Side-chain changes in a minibinder against an HTH gntR-type domain-containing protein

The target was an HTH gntR-type domain-containing protein.

Target sequence: MVRVDPNSSVPPFEQVRTAYAERINDGTLPVGAKLPTVRKLAEDLGIAPNTVAKAYRELEEAGLIETRGRAGTFVSAVGDESRERARQAAADYAALTRKLGLGRDEAKAIVDAALG

Starting minibinder: MSKYSKLTKKERRELVKYFLENGKKEKIENLAKKLGLKDPEAIEFGLRIAVDNEEEFEEVVEELAEKFGEENIDEFFEMLEKEAN

In silico complex, binder last:
């Protein structure tokens, strides 16, 4: 369960956003998992619904969650799939660089150049 | 003034639905911002997630009216209607 520390210097909405982002990114909340409604989570955490809505909107903008109308709000397949594809591409690149005999520093420089 | 809104609850929901269906959710957010309502992006999100359920939409509008004042929310919807015309 996500928790909010009211004594933290970090705003409550940011704490909520970060906690969910971490759980989505590490797989604790898998693709397709349903998030609590804004109202339910606000009640559970003792914070305003608009604060939760702000956190959820930021997660949506980051591609981590999506809304499905009446069904609710869910961990996005697109965001998670994109990260998995990126991780797989990086693994493939690492294997290629080892096959070609490229050192770690040179391999990193090539990626840096490609990212611009 | 404790006058009723010119828009019914159903009309307010259909208005939000109109903007969302036409890819204009940013106009909802921008109007909230123009009226000085705090966290306009959260207002848009709340209205959007509730739009397909009349009871949930009414609850979201009531929560917004509680937070920002009924008159300000009435004005928000009146101006949103003007943007649709």
């Amino acid at each position: 369960m996500v928790r909010v520390d009211p004594n933290s210097s970090v705003p409550p909405f940011e704490q909520v956003r970060t906690a969910y982002a971490e759980r989505i990114n590490d797989g604790t909340l898998p693709v397709g998992a349903k998030l609590p409604t804004v109202r339910k989570l606000a009640e559970d955490l003792g914070i305003a619904p608009n604060t939760v809505a702000k956190a959820y909107r930021e997660l949506e903008e980051a591609g981590l969650i999506e809304t499905r109308g009446r069904a609710g709000t869910f961990v996005s397949a697109v965001g998670d799939e994109s990260r998995e594809r990126a991780r797989q591409a990086a693994a493939d690149y690492a294997a290629l660089t080892r096959k070609l005999g490229l050192g770690r520093d040179e391999a990193k420089a090539i990626v840096d150049a490609a990212l611009g | 003034m404790s006058k009723y809104s010119k828009l019914t609850k159903k009309e307010r929901r259909e208005l939000v639905k109109y903007f969302l269906e036409n890819g204009k959710k940013e106009k909802i957010e921008n109007l909230a911002k123009k009226l000085g309502l705090k966290d306009p992006e959260a207002i848009e999100f709340g209205l959007r997630i509730a739009v397909d359920n009349e009871e949930e939409f009414e609850e979201v509008v009531e929560e917004l009216a509680e937070k920002f004042g009924e008159e300000n929310i009435d004005e928000f919807f009146e101006m949103l209607e003007k943007e649709a015309n």

Every structure and outcome here came from a prediction model's assessment of the interface, and none from an experiment.

1. The first change, K67E, reversed a charge in helix 4 of the binder. The starting design had no reliable pose, so the contacts of Lys67 were unknown. The variant scored above the start and became the working design. Glu67 only grazed target Asn50, so the benefit may have come from removing a positive charge near a target surface rich in arginine and lysine.

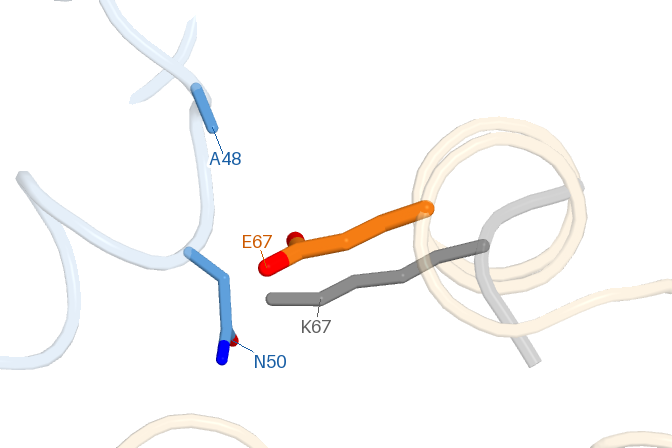
K67E with target Ala48 and Asn50, showing the old side chain in gray, the new one in orange and target residues in blue. The close-ups each come from a single predicted structure, whose polar contacts are dashed; the text goes by what most predictions agree on, which may be fewer bonds.

2. Binder Arg48, in helix 3, formed a salt bridge with target Glu60 and lay near the like-charged target Arg57. R48H was strongly disfavored by the calculation. The binder could no longer be placed reliably, perhaps because histidine is too short and too seldom charged to maintain the bridge.

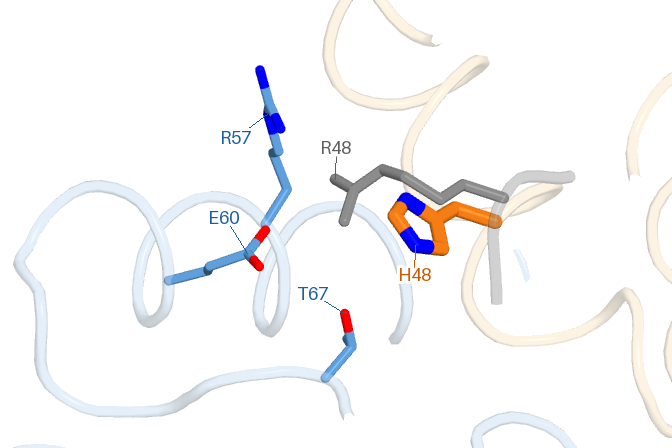
R48H with target Arg57, Glu60 and Thr67.

3. A42W put the largest side chain at a helix 3 position where binder Ala42 packed against target Ala53 and Lys54. It scored far below the working design. No dependable pose emerged, suggesting that an indole ring could not fit where a methyl group had.

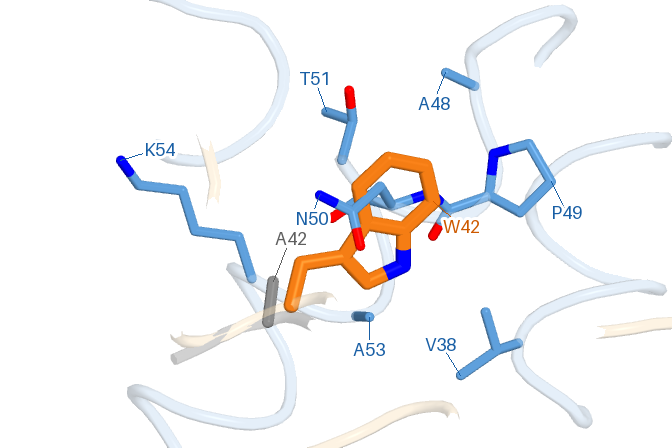
A42W laid onto the earlier design's pose, with target residues including Asn50, Ala53 and Lys54.

4. In binder helix 2, E29Y replaced a glutamate that brushed target Arg57. The change was predicted to weaken binding. Tyr29 found no steady partner, while binder Asp52 gained packing against target Arg70 and binder Lys25 no longer sat near target Arg57. Those shifts do not explain the decline, but losing a negative charge near the arginine might.

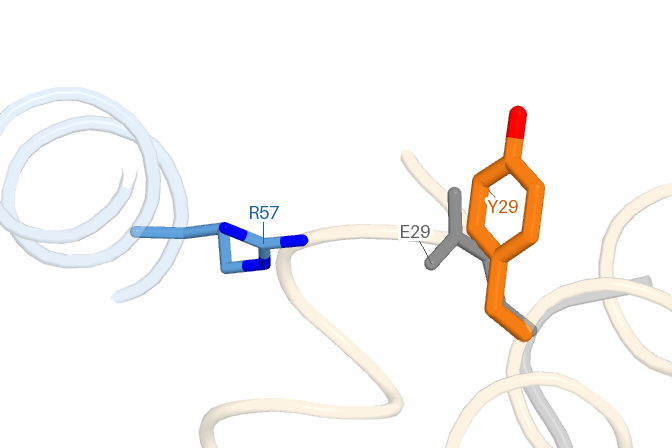
E29Y with target Arg57.

5. A42V added two methyl groups to the binder alanine that rested on target Ala53 and Lys54. The calculation strongly disfavored it, and the pose became uncertain. Taken with the tryptophan result, this suggested very little spare room, although valine's lower helix propensity may also have contributed.

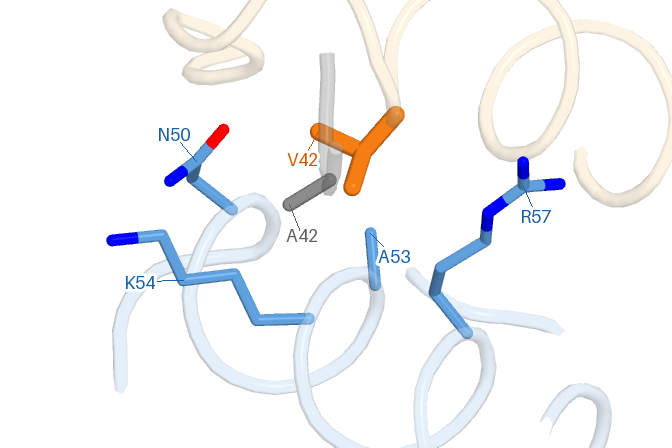
A42V with target Asn50, Ala53, Lys54 and Arg57.

6. Binder Glu44, in helix 3, made only glancing contact with target Arg57, and E44L made it hydrophobic. The variant was predicted to bind far more weakly. It had no reliable pose, a loss that so slight a contact does not explain. Longer-range attraction to the positive target surface may have mattered.

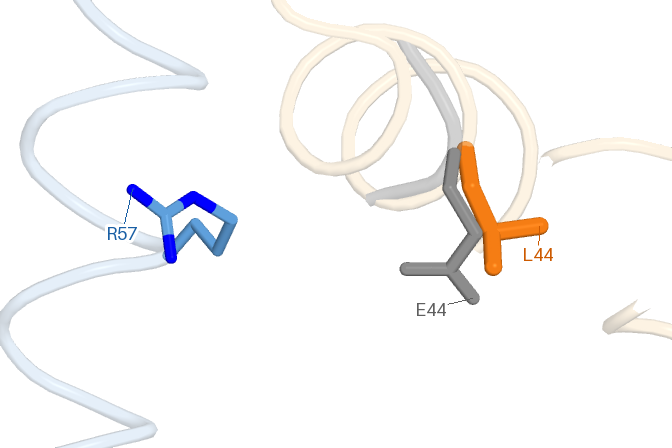
E44L with target Arg57.

7. G46Y placed an aromatic ring in binder helix 3, where Gly46 had no consistent target contact. The change was predicted to strengthen binding and joined K67E in the working design. Tyr46 packed against target Val38, Pro49 and Ala53, probably covering a hydrophobic patch that glycine had left open. Replacing glycine may also have steadied the helix.

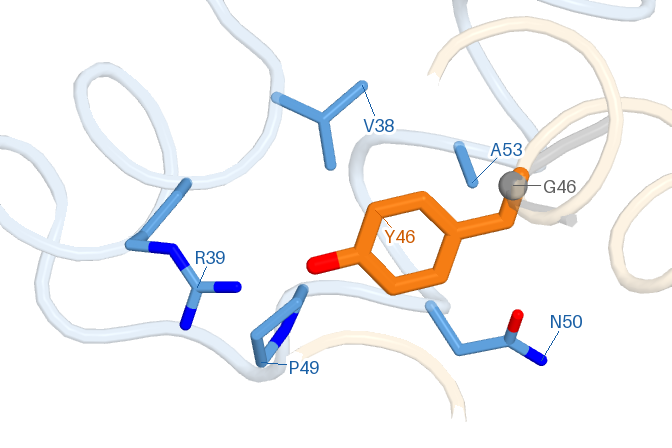
G46Y with target residues including Val38, Pro49 and Ala53.

8. E67F exchanged the helix 4 glutamate that grazed target Asn50 for phenylalanine. The variant scored about level with the working design, so the binder kept Glu67. Phe67 lay against target Ala48. That acidic and aromatic residues served similarly supported the inference that removing lysine was what had mattered here.

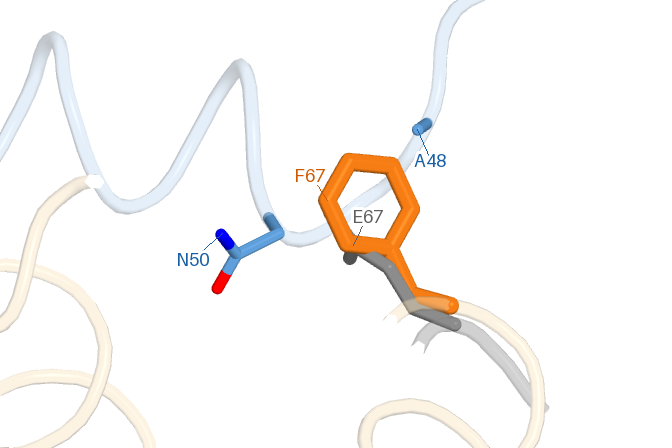
E67F with target Ala48 and Asn50.

9. Asp52, in a binder loop, rested against target Arg70. D52F left predicted binding essentially unchanged and was not kept. Phe52 packed against target Gly69 and Arg70 and made a backbone hydrogen bond to the latter, but binder Ile49 lost contact with target Thr67. The gains and the loss may have cancelled.

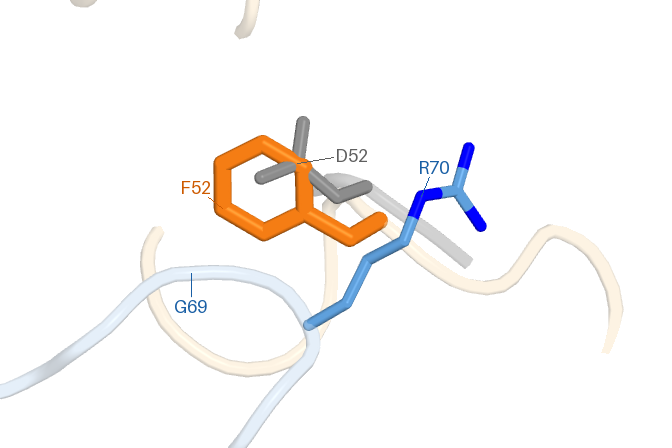
D52F with target Gly69 and Arg70.

10. D39E added one methylene group to binder Asp39, a loop residue that packed against target Lys54 and formed a salt bridge with it. The variant scored far below the working design. Glu39 retained both interactions, so the contacts do not explain the drop. The loop may have depended on aspartate's shorter reach.

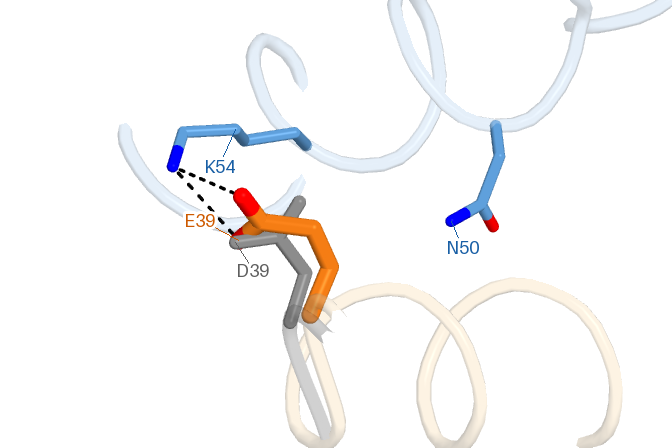
D39E with target Asn50 and Lys54.

11. In binder helix 4, L64S put a small polar residue in place of a leucine that lightly touched target Asn50. The calculation had no clear preference, and leucine stayed. Ser64 made no steady target contact, suggesting that this position contributed little to the interface.

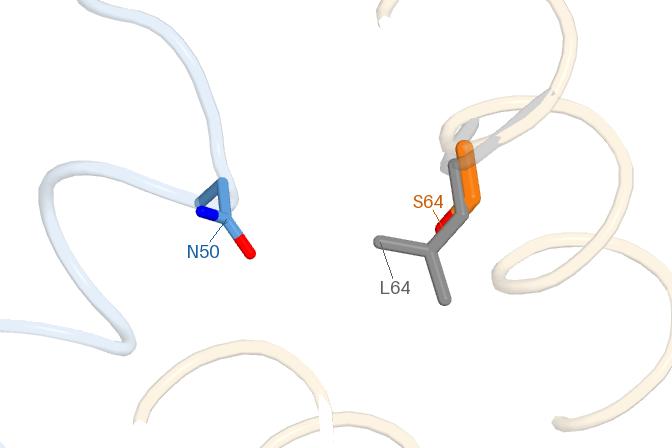
L64S with target Asn50.

12. R48K substituted lysine for binder Arg48, which at this stage formed a salt bridge with target Glu60, hydrogen-bonded to target Thr67 and lay near target Arg57. The variant was predicted to bind more weakly. Lys48 kept only the salt bridge. Since histidine had cost even more, charge probably supplied part of the benefit, and arginine's reach and hydrogen bonding the rest.

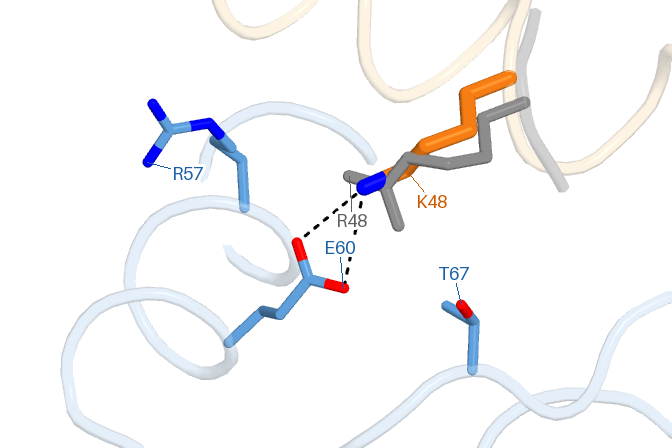
R48K with target Arg57, Glu60 and Thr67.

13. Binder Ile49, in helix 3, contacted target Val38 and Thr67, and I49L moved the branch point of its side chain. The two designs scored about the same, and isoleucine was retained. Leu49 touched only target Thr67, so the contact with target Val38 appeared dispensable in this setting.

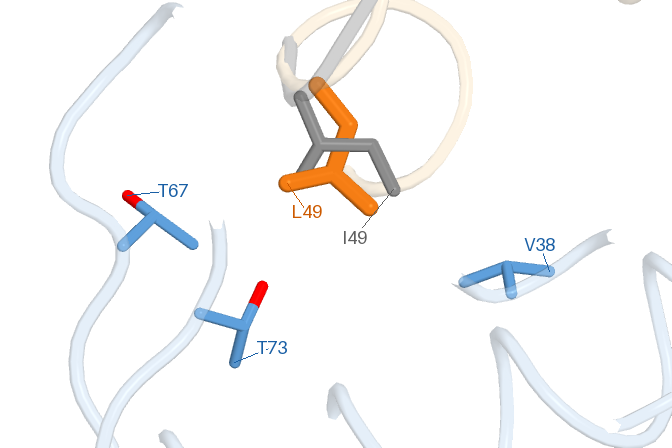
I49L with target Val38, Thr67 and Thr73.

14. E63D shortened binder Glu63, a helix 4 residue that formed a salt bridge with target Arg39 and packed against target Pro49. The calculation favored the change, and it entered the working design. Asp63 preserved both interactions and added packing against target Arg39, which suggested that the shorter acid allowed a snugger fit.

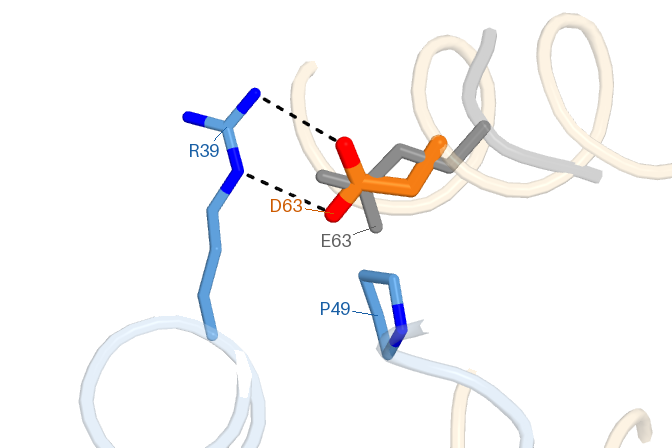
E63D with target Arg39 and Pro49.

15. F68P introduced proline into binder helix 4, where Phe68 lay against target Asn50. It was predicted to weaken binding greatly. Pro68 had no steady target contact, and binder Ala42 lost its packing against target Ala53. Proline lacks a backbone amide hydrogen, so the change may have distorted the helix as well as removing the aromatic surface.

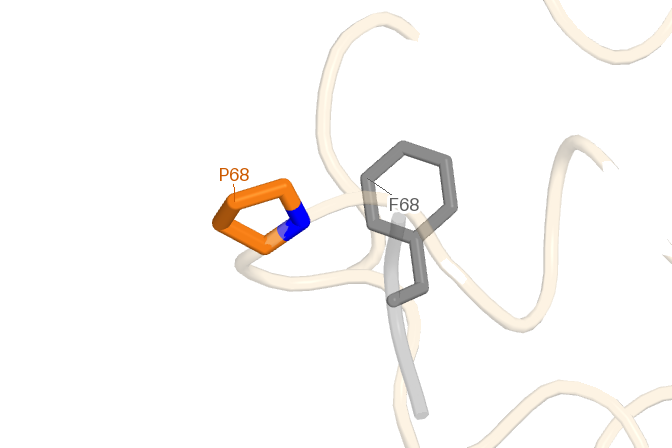
F68P, with the old binder laid onto the new pose and no target residue near enough to draw.

16. Binder Phe45, in helix 3, touched target Ala53, Tyr56, Arg57, Glu60 and Thr67. F45I scored far below the working design. Ile45 kept all these partners except target Thr67, and binder Ile49 lost target Val38. Meanwhile, binder Glu41 gained packing against target Arg57, and binder Arg48 a hydrogen bond to target Thr67. The flat ring probably filled this site more completely than a smaller, branched chain could.

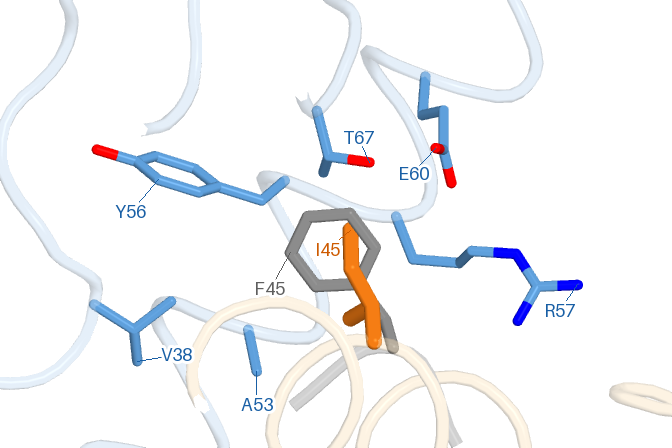
F45I with target Val38, Ala53, Tyr56, Arg57, Glu60 and Thr67.

17. I43N placed a polar amide in binder helix 3, where Ile43 had skimmed target Asn50. The calculation disfavored it. Asn43 hydrogen-bonded to target Asn50, but binder Ala42 and Ile49 lost their contacts with target Ala53 and Thr67, respectively. Isoleucine may have helped seat the helix, a role the new hydrogen bond could not replace.

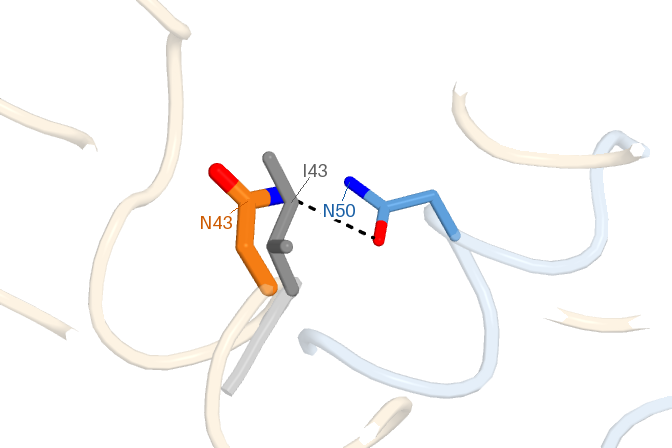
I43N with target Asn50.

The best design overall was variant 14, which carried K67E, G46Y and E63D. It scored far above the start and had a confidently predicted interface.

Final sequence: MSKYSKLTKKERRELVKYFLENGKKEKIENLAKKLGLKDPEAIEFYLRIAVDNEEEFEEVVEDLAEEFGEENIDEFFEMLEKEAN

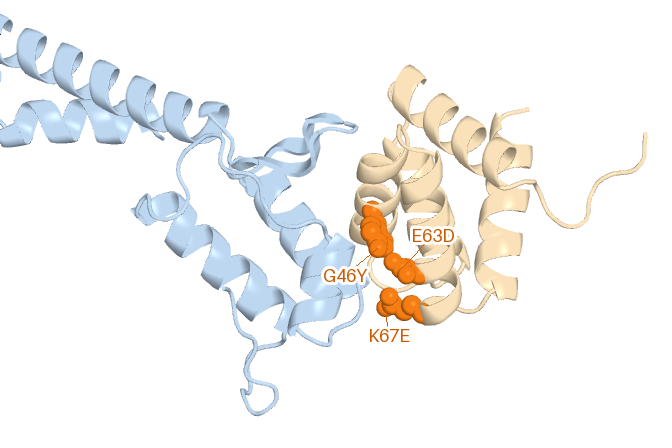
The whole final complex, with the target in pale blue, the binder in pale orange and side chains that differ from the start as orange spheres.

The predictions favored an interface built around binder helix 3. Phe45 supplied an aromatic ring against target Ala53, Tyr56, Arg57, Glu60 and Thr67, and Tyr46 supplied another against target Val38, Pro49 and Ala53. Beside them, binder position 42 was best kept as small as alanine, while position 49 accepted isoleucine or leucine. From helix 4, binder Phe68 added packing against target Asn50.

Around this center, the calculation preferred complementary charges of particular lengths: binder Asp39 for target Lys54, binder Arg48 for target Glu60, and binder Asp63 for target Arg39. Binder Glu59, which was never varied, also paired with target Arg39, and binder Asp52 made a backbone hydrogen bond to target Arg70.

In the binder, the predictions argued against lysine at position 67, extra bulk at 42, proline at 68, asparagine at 43, and tyrosine or leucine in place of the acids at 29 and 44, respectively. Chemical similarity was an unreliable guide, since D39E, R48K and F45I each preserved charge or hydrophobicity and were still predicted to weaken binding.